# Redesigning a minibinder against an NTF2 family protein, one residue at a time

The target is a nuclear transport factor 2 family protein from Bacteroidota; the sequence shown may be one domain of it.

Target sequence: MQFKSTFLLLVLCLLFTNCKEQSNTQPEIKEDQVHGRLEVSNHNSEKNDLYYLLKEKDSLMFELSYNQLNTSILEELATDDIEFYHDQGGATYTKQDFIHGMKGLGNLSYKARRELVKGSTEVFPMYKNGEIYAAILKGEHAFYAKEPNEKPEYLTSTAKYTTLWILVNGEWKMSRIYSYDHQAPNN

Starting minibinder, 64 residues: SEEDRRKLEQAARQAMRRAREKGVDDPNAFAFLRPALKIFAAFQLGYNVSDEEVRAIIRRVMSR

Modelled complex:
């Protein structure tokens, strides 16, 4: 992870890391618990590590591409054949078209922002022959608009989202993105 | 273009059907449809659709 540009991202990383290491690092081991507990602990640890890794990559991708309109990270984080499915906007095929669409958000009359809904995100590793080859990230995300005026930004919608991440030559890349069940805010 | 207008109207009809399924009444339709149509136009069509055009589209799809 070579991106170090924002204090907000650093703070979020520290909070996640701090919460997860305090109780799960190197517990005292008794012989009768070692094999079962280590086996369960290794799978839970892999799932937990992957959760923070992919949640961070998802949030960073949207922060740079969607929120800040800088799509350069998508060259690294998306597969060439990425597909994006939106329940109101239809489908977008290929990395080139996905990047083009993200750049198009610069034409909006307001500043759009996306974030994951706190506590909603889950990550599910997928294995082939005992090795991780992919993962599903799912949850809810929220969209905001900031008009070019004095009023604060406001919630415009929430939606469910699901992404397929695949491991390509040791690098995690988005392969399929689904944003669906978009709903108006309650108030 | 004419094709872009047609795509916007199709997107609006689909979004309106979802809004009605969730019980969104007519006064709240603009608040829901405006960001949906603006994001669609920006992302898929590459331009900003104005609030005036959004309202016009909503009137057209609701008259059916």
């Amino acid at each position: 992870m070579q991106f170090k540009s924002t204090f907000l991202l650093l703070v979020l990383c520290l909070l996640f890391t701090n919460c997860k290491e305090q109780s799960n690092t190197q517990p005292e081991i008794k012989e009768d618990q070692v094999h079962g507990r280590l086996e369960v602990s290794n799978h839970n640890s892999e799932k937990n590590d992957l959760y923070y890794l992919l949640k961070e990559k998802d949030s960073l991708m949207f922060e740079l591409s969607y929120n800040q309109l800088n799509t350069s990270i998508l060259e690294e984080l998306a597969t060439d054949d990425i597909e994006f499915y939106h329940d109101q906007g239809g489908a977008t095929y290929t990395k080139q078209d996905f990047i083009h669409g993200m750049k198009g958000l610069g034409n909006l009359s307001y500043k759009a922002r996306r974030e994951l809904v706190k506590g909603s995100t889950e990550v599910f590793p997928m294995y082939k022959n005992g090795e991780i080859y992919a993962a599903i990230l799912k949850g809810e995300h929220a969209f905001y608009a900031k008009e070019p005026n004095e009023k604060p930004e406001y919630l415009t919608s929430t939606a469910k989202y699901t992404t397929l991440w695949i491991l390509v030559n040791g690098e995690w890349k988005m392969s399929r993105i689904y944003s669906y069940d978009h709903q108006a805010p309650n108030n | 273009s004419e094709e872009d207008r047609r795509k916007l109207e199709q997107a609006a009809r689909q979004a309106m059907r979802r809004a009605r399924e969730k019980g969104v009444d007519d006064p709240n339709a603009f608040a829901f449809l405006r960001p949906a149509l603006k994001i669609f136009a920006a992302f898929q069509l590459g331009y900003n659709v104005s609030d005036e055009e959004v309202r016009a589209i909503i009137r057209r799809v609701m008259s059916r």

Everything reported here, from the structures to the effects on binding, was computed; nothing was measured in a lab.

## Y47R

The first round replaced Y47, in the loop after the binder's helix 2, with arginine. The substitution ranked worse in the predictions than the starting design, which stayed on as the working design.

Y47 had only grazed the target's N107, and R47 did no more than that. The change at the site therefore doesn't explain the drop. Two contacts were lost nearby in the model: binder I39 no longer packed against target L105, and binder Q44 lost its hydrogen bond to target T92. Whether those losses caused the result is unclear.

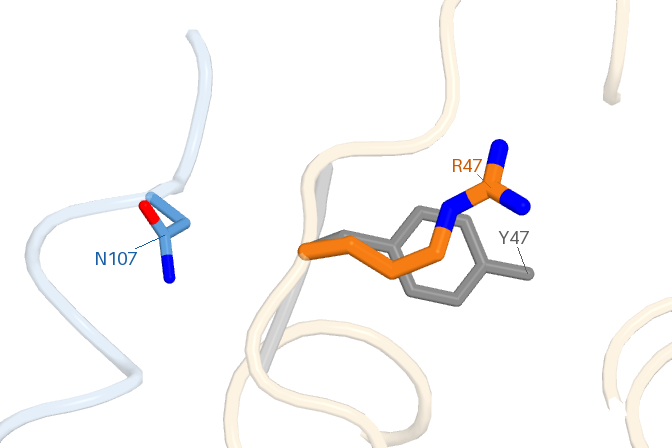
Close-up of Y47R, with the old side chain in gray, the new one in orange and target residue N107 in blue. Here and below, any dashes link polar atoms that lie close in one sampled model; the discussion ignores those that don't recur across predictions.

## P35T

P35 sits in the middle of helix 2, and this round made it threonine. Computed binding went up, so P35T was carried forward into the working design.

The proline had rested against T156, on a strand of the target. The threonine made lighter contact, shared between T156 and the loop residue Y110. Contacts changed elsewhere too. Binder K22 gained a side-chain hydrogen bond to the backbone of target A184, the backbone of G23 bonded to N187, and V24 settled against A184. In exchange, K38 lost its contacts with S109 and Y110, and I39 lost L108. Since the direct contact became weaker, the predicted gain may come from the new contacts around A184 and N187, though the model doesn't prove it.

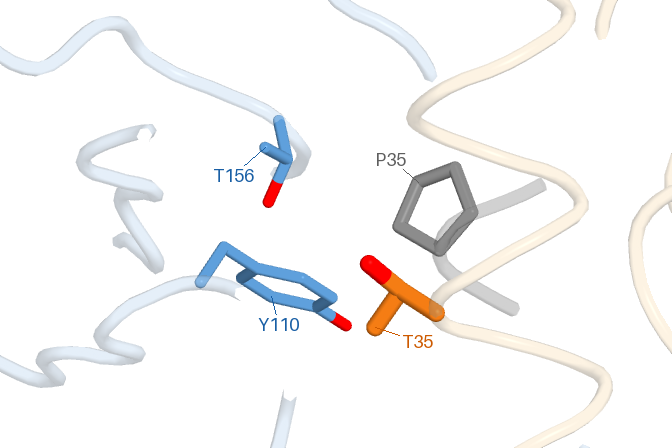
Close-up of P35T with target residues Y110 and T156.

## R34E

Next door on helix 2, R34 became glutamate, which reverses its charge. The substitution was predicted to be harmful, and the working design kept its arginine.

R34 had formed a salt bridge with the target's E147, a hydrogen bond with Y154 and a packing contact with Y110. E34 kept only the contact with Y110, and its negative charge now lay close to the negative charge of E147. Repulsion between the two is the likely reason for the drop. New contacts elsewhere, including a hydrogen bond from T35 to T156, did not make up for it.

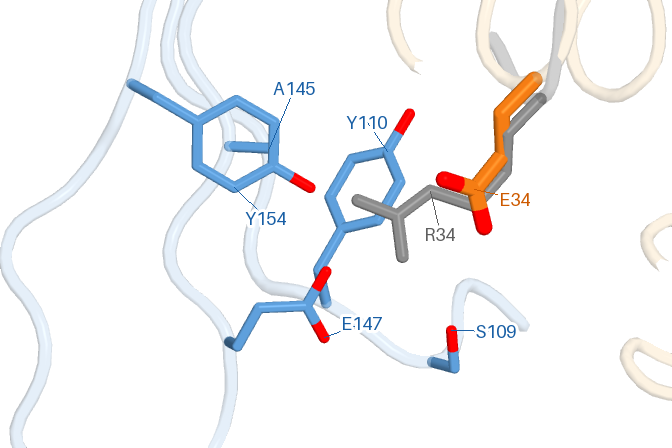
Close-up of R34E with target residues S109, Y110, A145, E147 and Y154.

## F43W

F43, near the end of helix 2, was exchanged for tryptophan, a larger aromatic. It scored about level with the working design, and F43 was retained.

The phenylalanine sat among F84, F98, G101 and M102 of the target. The tryptophan kept all four neighbors, added L105, and formed a hydrogen bond with T92. At the far end of the interface, however, the backbones of G23 and D25 lost their hydrogen bonds to N187, while D26 and N28 gained new ones. Both side chains are large, aromatic and mostly greasy, which may be why the pocket accepted either.

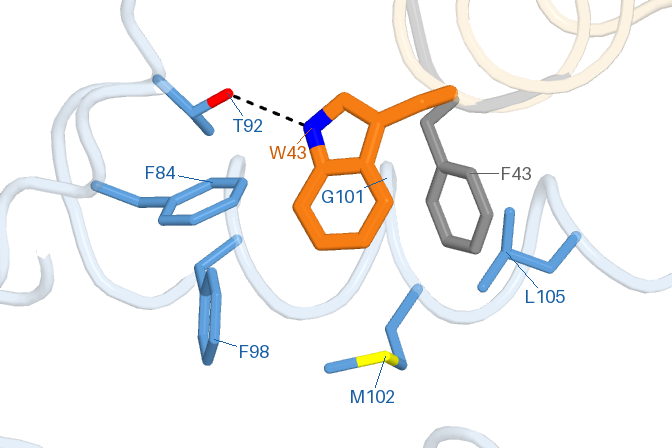
Close-up of F43W, with the old binder laid onto the new pose, and target residues F84, T92, F98, G101, M102 and L105.

## N48Y

This round turned N48, in the loop following helix 2, into tyrosine. The substitution was predicted to be harmless, with no clear change in binding, and it was not carried forward.

N48 had touched G104, G106, N107 and L108 only lightly. Y48 did much more: it packed against H100, G104 and N107, and hydrogen-bonded to both the side chain and the backbone of H100. Meanwhile, binder residues I39 and A42 both lost their packing against L105. One reading is that the polar and aromatic contacts gained at H100 were offset by the greasy contacts lost at L105.

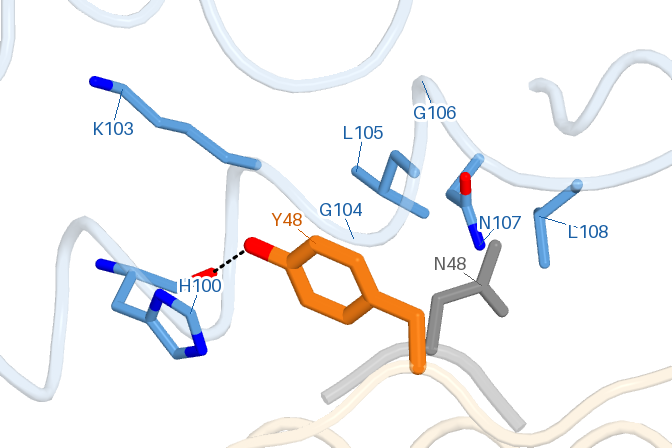
Close-up of N48Y with target residues H100, K103, G104, L105, G106, N107 and L108.

## A42Y

A42 lies on helix 2, facing a helix of the target, and here it became tyrosine. The substitution ranked far worse in the predictions, so alanine stayed.

The small alanine had packed against G104 and L105. Y42 touched G101 and G104 and gained a hydrogen bond to N107, but lost L105. Binder I39 let go of L105 as well, and the backbone hydrogen bonds from G23 and D25 to N187 disappeared. The bulk of the tyrosine ring may be too much for this spot, at a cost that one new hydrogen bond did not cover.

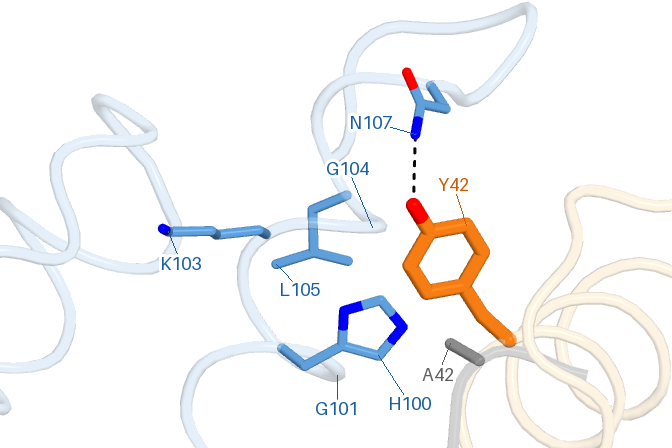
Close-up of A42Y with target residues H100, G101, K103, G104, L105 and N107.

## A42V

The same position was then given valine, a modest step up in size from alanine. Computed binding stayed about where it was, and A42 remained in the working design.

V42 packed against G101 and G104 but, like the tyrosine, gave up L105, and I39 lost that leucine too. Elsewhere, K22 gained a hydrogen bond to Q183 and R34 gained one to S109. Valine is greasy and compact, so it probably fit without strain while adding little contact of its own.

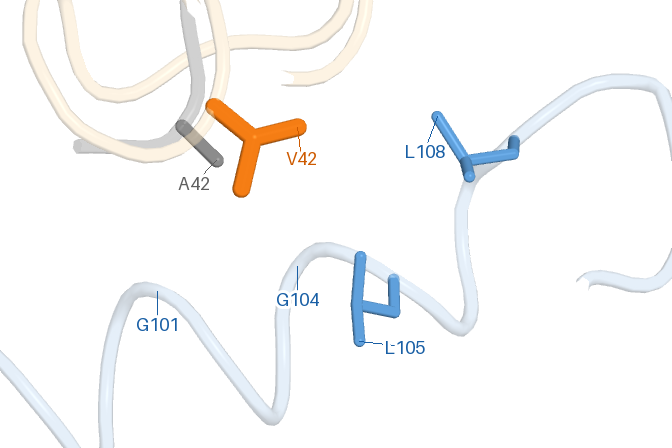
Close-up of A42V with target residues G101, G104, L105 and L108.

## R34P

R34 was replaced again, this time with proline. The substitution was computed to be strongly unfavorable, and the working design was left as it was.

The arginine's salt bridge to E147, its hydrogen bond to Y154 and its packing against Y110 were all at stake. With P34, the model could not place the binder with confidence, so there are no new contacts to interpret. Proline has no charge with which to answer E147, which probably accounts for at least part of the fall.

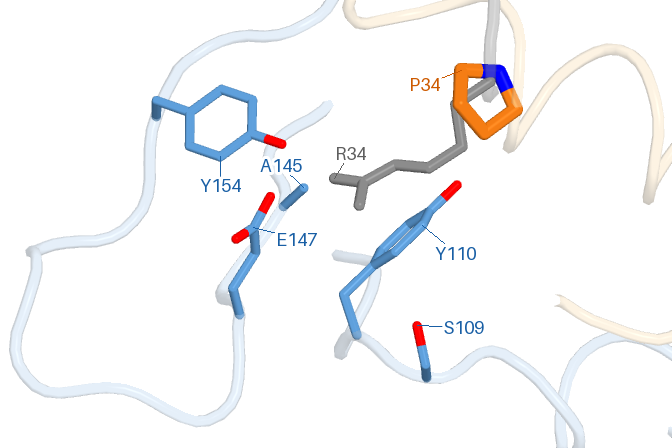
Close-up of R34P with target residues S109, Y110, A145, E147 and Y154.

## A36P

Two residues further along helix 2, A36 also became proline. It scored far below the working design in the predictions, and the alanine was kept.

A36 had packed against Q88, in a loop of the target. The model gave no reliable placement for the P36 version, so contacts can't explain the result. Proline fits poorly in the middle of a helix, and a disturbed helix 2 is a plausible cause.

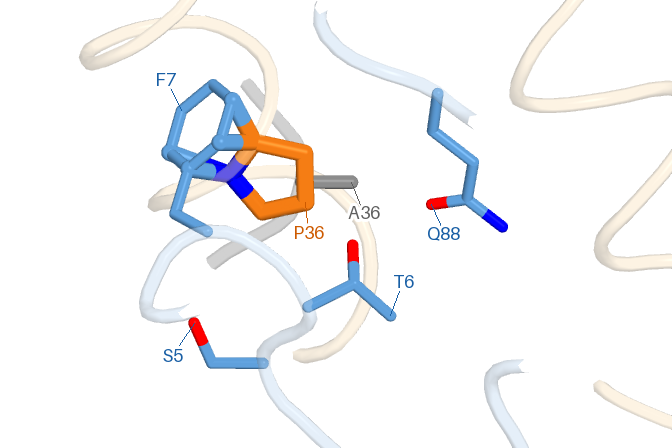
Close-up of A36P with target residues S5, T6, F7 and Q88.

## D25W

D25 is in the loop between helices 1 and 2, and this round made it tryptophan. Computed binding went down sharply, and D25 stayed in place.

D25 had packed against N187, near the end of the target chain, and its backbone had hydrogen-bonded to the same residue. W25 held no steady contact with the target. The neighboring bonds from K22 to the backbone of A184 and from the backbone of G23 to N187 were lost as well. A large aromatic side chain may keep this loop from lying close to the target.

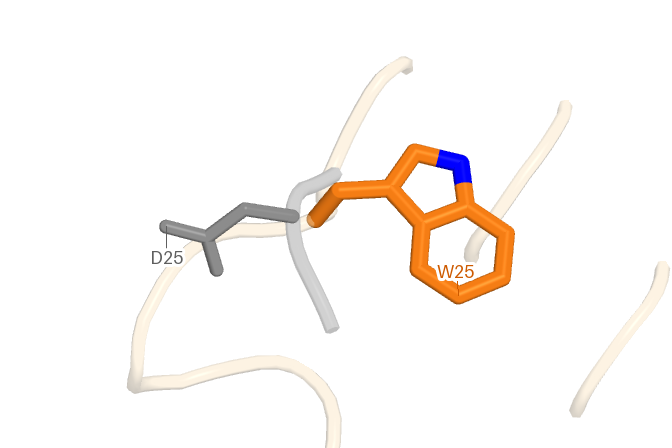
Close-up of D25W, with the old binder laid onto the new pose; no target residue is close enough to be drawn.

## K22V

At the end of helix 1, K22 was changed to valine. The substitution was predicted to be very harmful, and lysine was retained.

The side chain of K22 had hydrogen-bonded to N186 and to the backbone of A184, both in a target loop. The V22 version could not be placed with confidence. Valine has neither charge nor any side-chain group that can hydrogen-bond, so it could not have replaced those contacts, and this is the likely source of the loss.

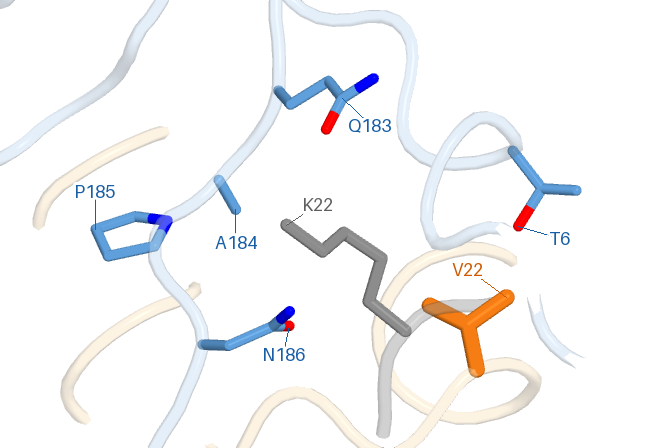
Close-up of K22V with target residues T6, Q183, A184, P185 and N186.

## A42I

Position 42 on helix 2 now received isoleucine. The substitution ranked better in the predictions, and A42I joined P35T in the working design.

Where A42 had packed against G104 and L105, I42 reached G101, G104, L105 and L108. R34 also gained a hydrogen bond to S109, and T35 packed against Y110. On the other side of the ledger, R18 lost a hydrogen bond to the backbone of H182, and I39 lost L105. Isoleucine is greasy and slightly longer than valine, which probably lets it cover both leucines without the bulk of a tyrosine ring.

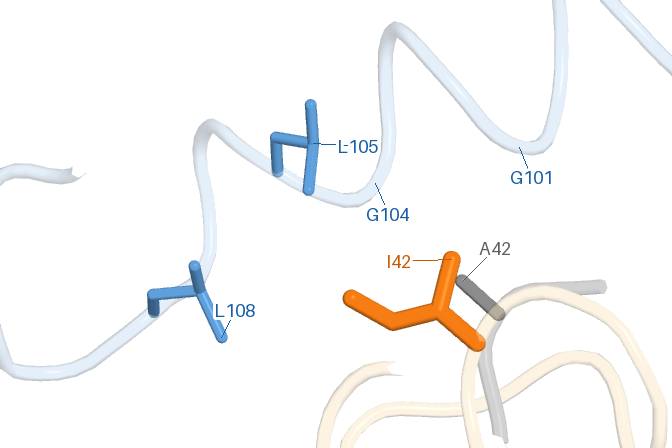
Close-up of A42I with target residues G101, G104, L105 and L108.

## R34V

Valine was tried in place of R34, against the updated working design. Computed binding fell by a wide margin, so the arginine stayed.

By this stage R34 was bonded to S109 and Y154, paired with E147 and packed against Y110. V34 retained only a faint contact with Y110, and K22 lost its bond to the backbone of A184. An uncharged, greasy side chain can't replace a salt bridge, which likely explains much of the drop.

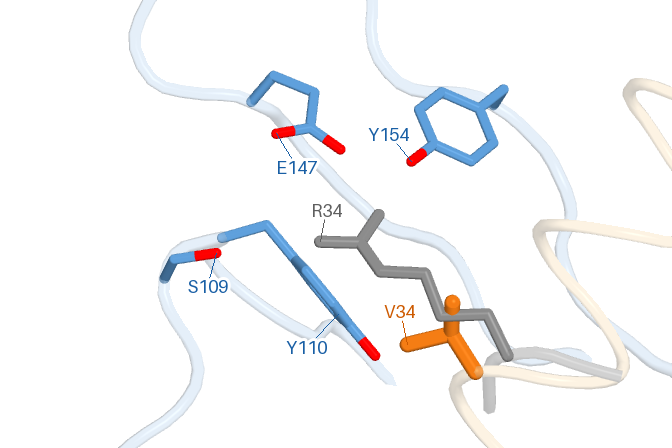
Close-up of R34V with target residues S109, Y110, E147 and Y154.

## F43W on the updated design

The tryptophan tested earlier at position 43 was tested again, now alongside I42. It was once more predicted to be neutral, and F43 stayed.

F43 had packed against F84, G101 and M102. W43 touched those three plus G89, T92 and F98. Nearby, Q44 moved its hydrogen bond from the backbone of G89 to that of Q88, and A36 lost its contact with Q88. The wider contact brought no clear predicted benefit, and the contacts don't show why.

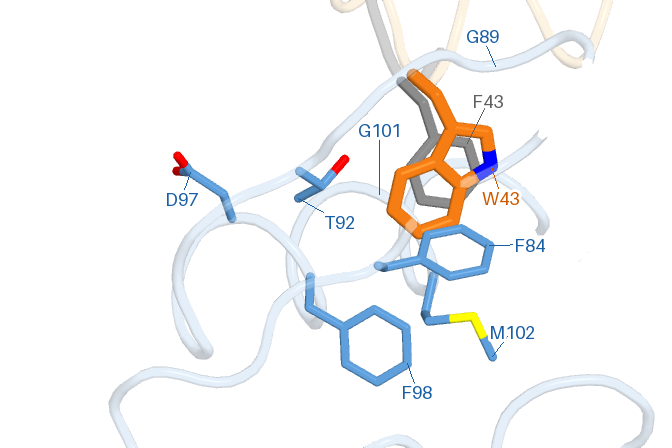
Close-up of F43W on the updated design with target residues F84, G89, T92, D97, F98, G101 and M102.

## R18F

R18, on helix 1, became phenylalanine. The substitution scored far below the working design in the predictions and was not carried forward.

R18 had formed a salt bridge with D181, in a loop of the target. F18 instead brushed against D87 and Q88. Further away, K22 lost its bond to the backbone of A184 and R34 lost its bond to S109. Phenylalanine carries no charge to pair with D181, which is probably the main cost.

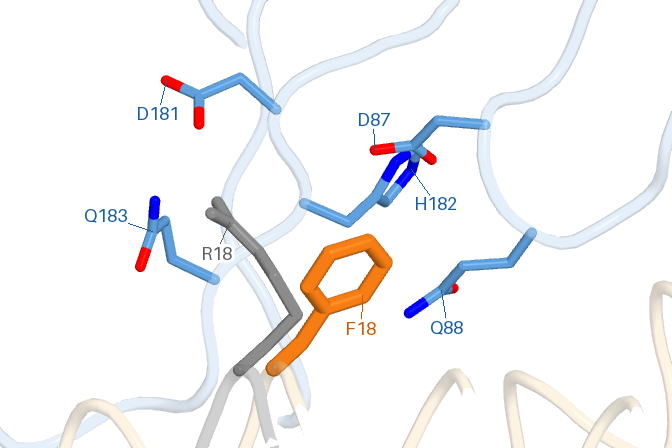
Close-up of R18F with target residues D87, Q88, D181, H182 and Q183.

## The final design

The best design overall carries two substitutions, P35T and A42I, and its predicted binding ranks far above that of the starting design.

Final sequence: SEEDRRKLEQAARQAMRRAREKGVDDPNAFAFLRTALKIFAIFQLGYNVSDEEVRAIIRRVMSR

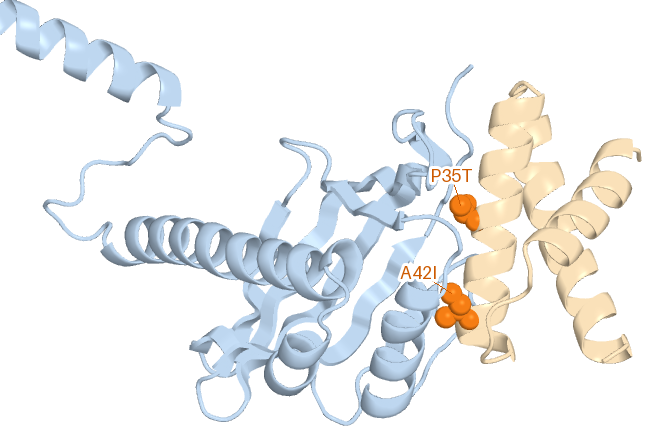
The whole final complex, with the target in pale blue, the binder in pale orange and the side chains that differ from the start as orange spheres.

## What this target wants from a binder

The predictions favor positive charge at two places. R34 faces E147, with Y154, S109 and Y110 around it, and glutamate, proline and valine all ranked worse there. R18 pairs with D181, and the one replacement tried, a phenylalanine, was costly. K22 also appears important for its hydrogen bonds around A184 and N186, although only valine was tested in its place.

On helix 2, position 42 favors a mid-sized greasy side chain. Isoleucine scored above alanine, valine was about equal to it, and tyrosine was far worse. Position 43 suits a large aromatic, with phenylalanine and tryptophan about equal. Threonine is preferred to proline at position 35, for reasons the direct contacts don't settle.

The loops gave less complete lessons. D25 sits close to N187, and tryptophan there is best avoided. Position 48 tolerated both asparagine and tyrosine, while arginine at position 47 was unfavorable without a clear cause. Proline at positions 34 and 36, within helix 2, is also best avoided.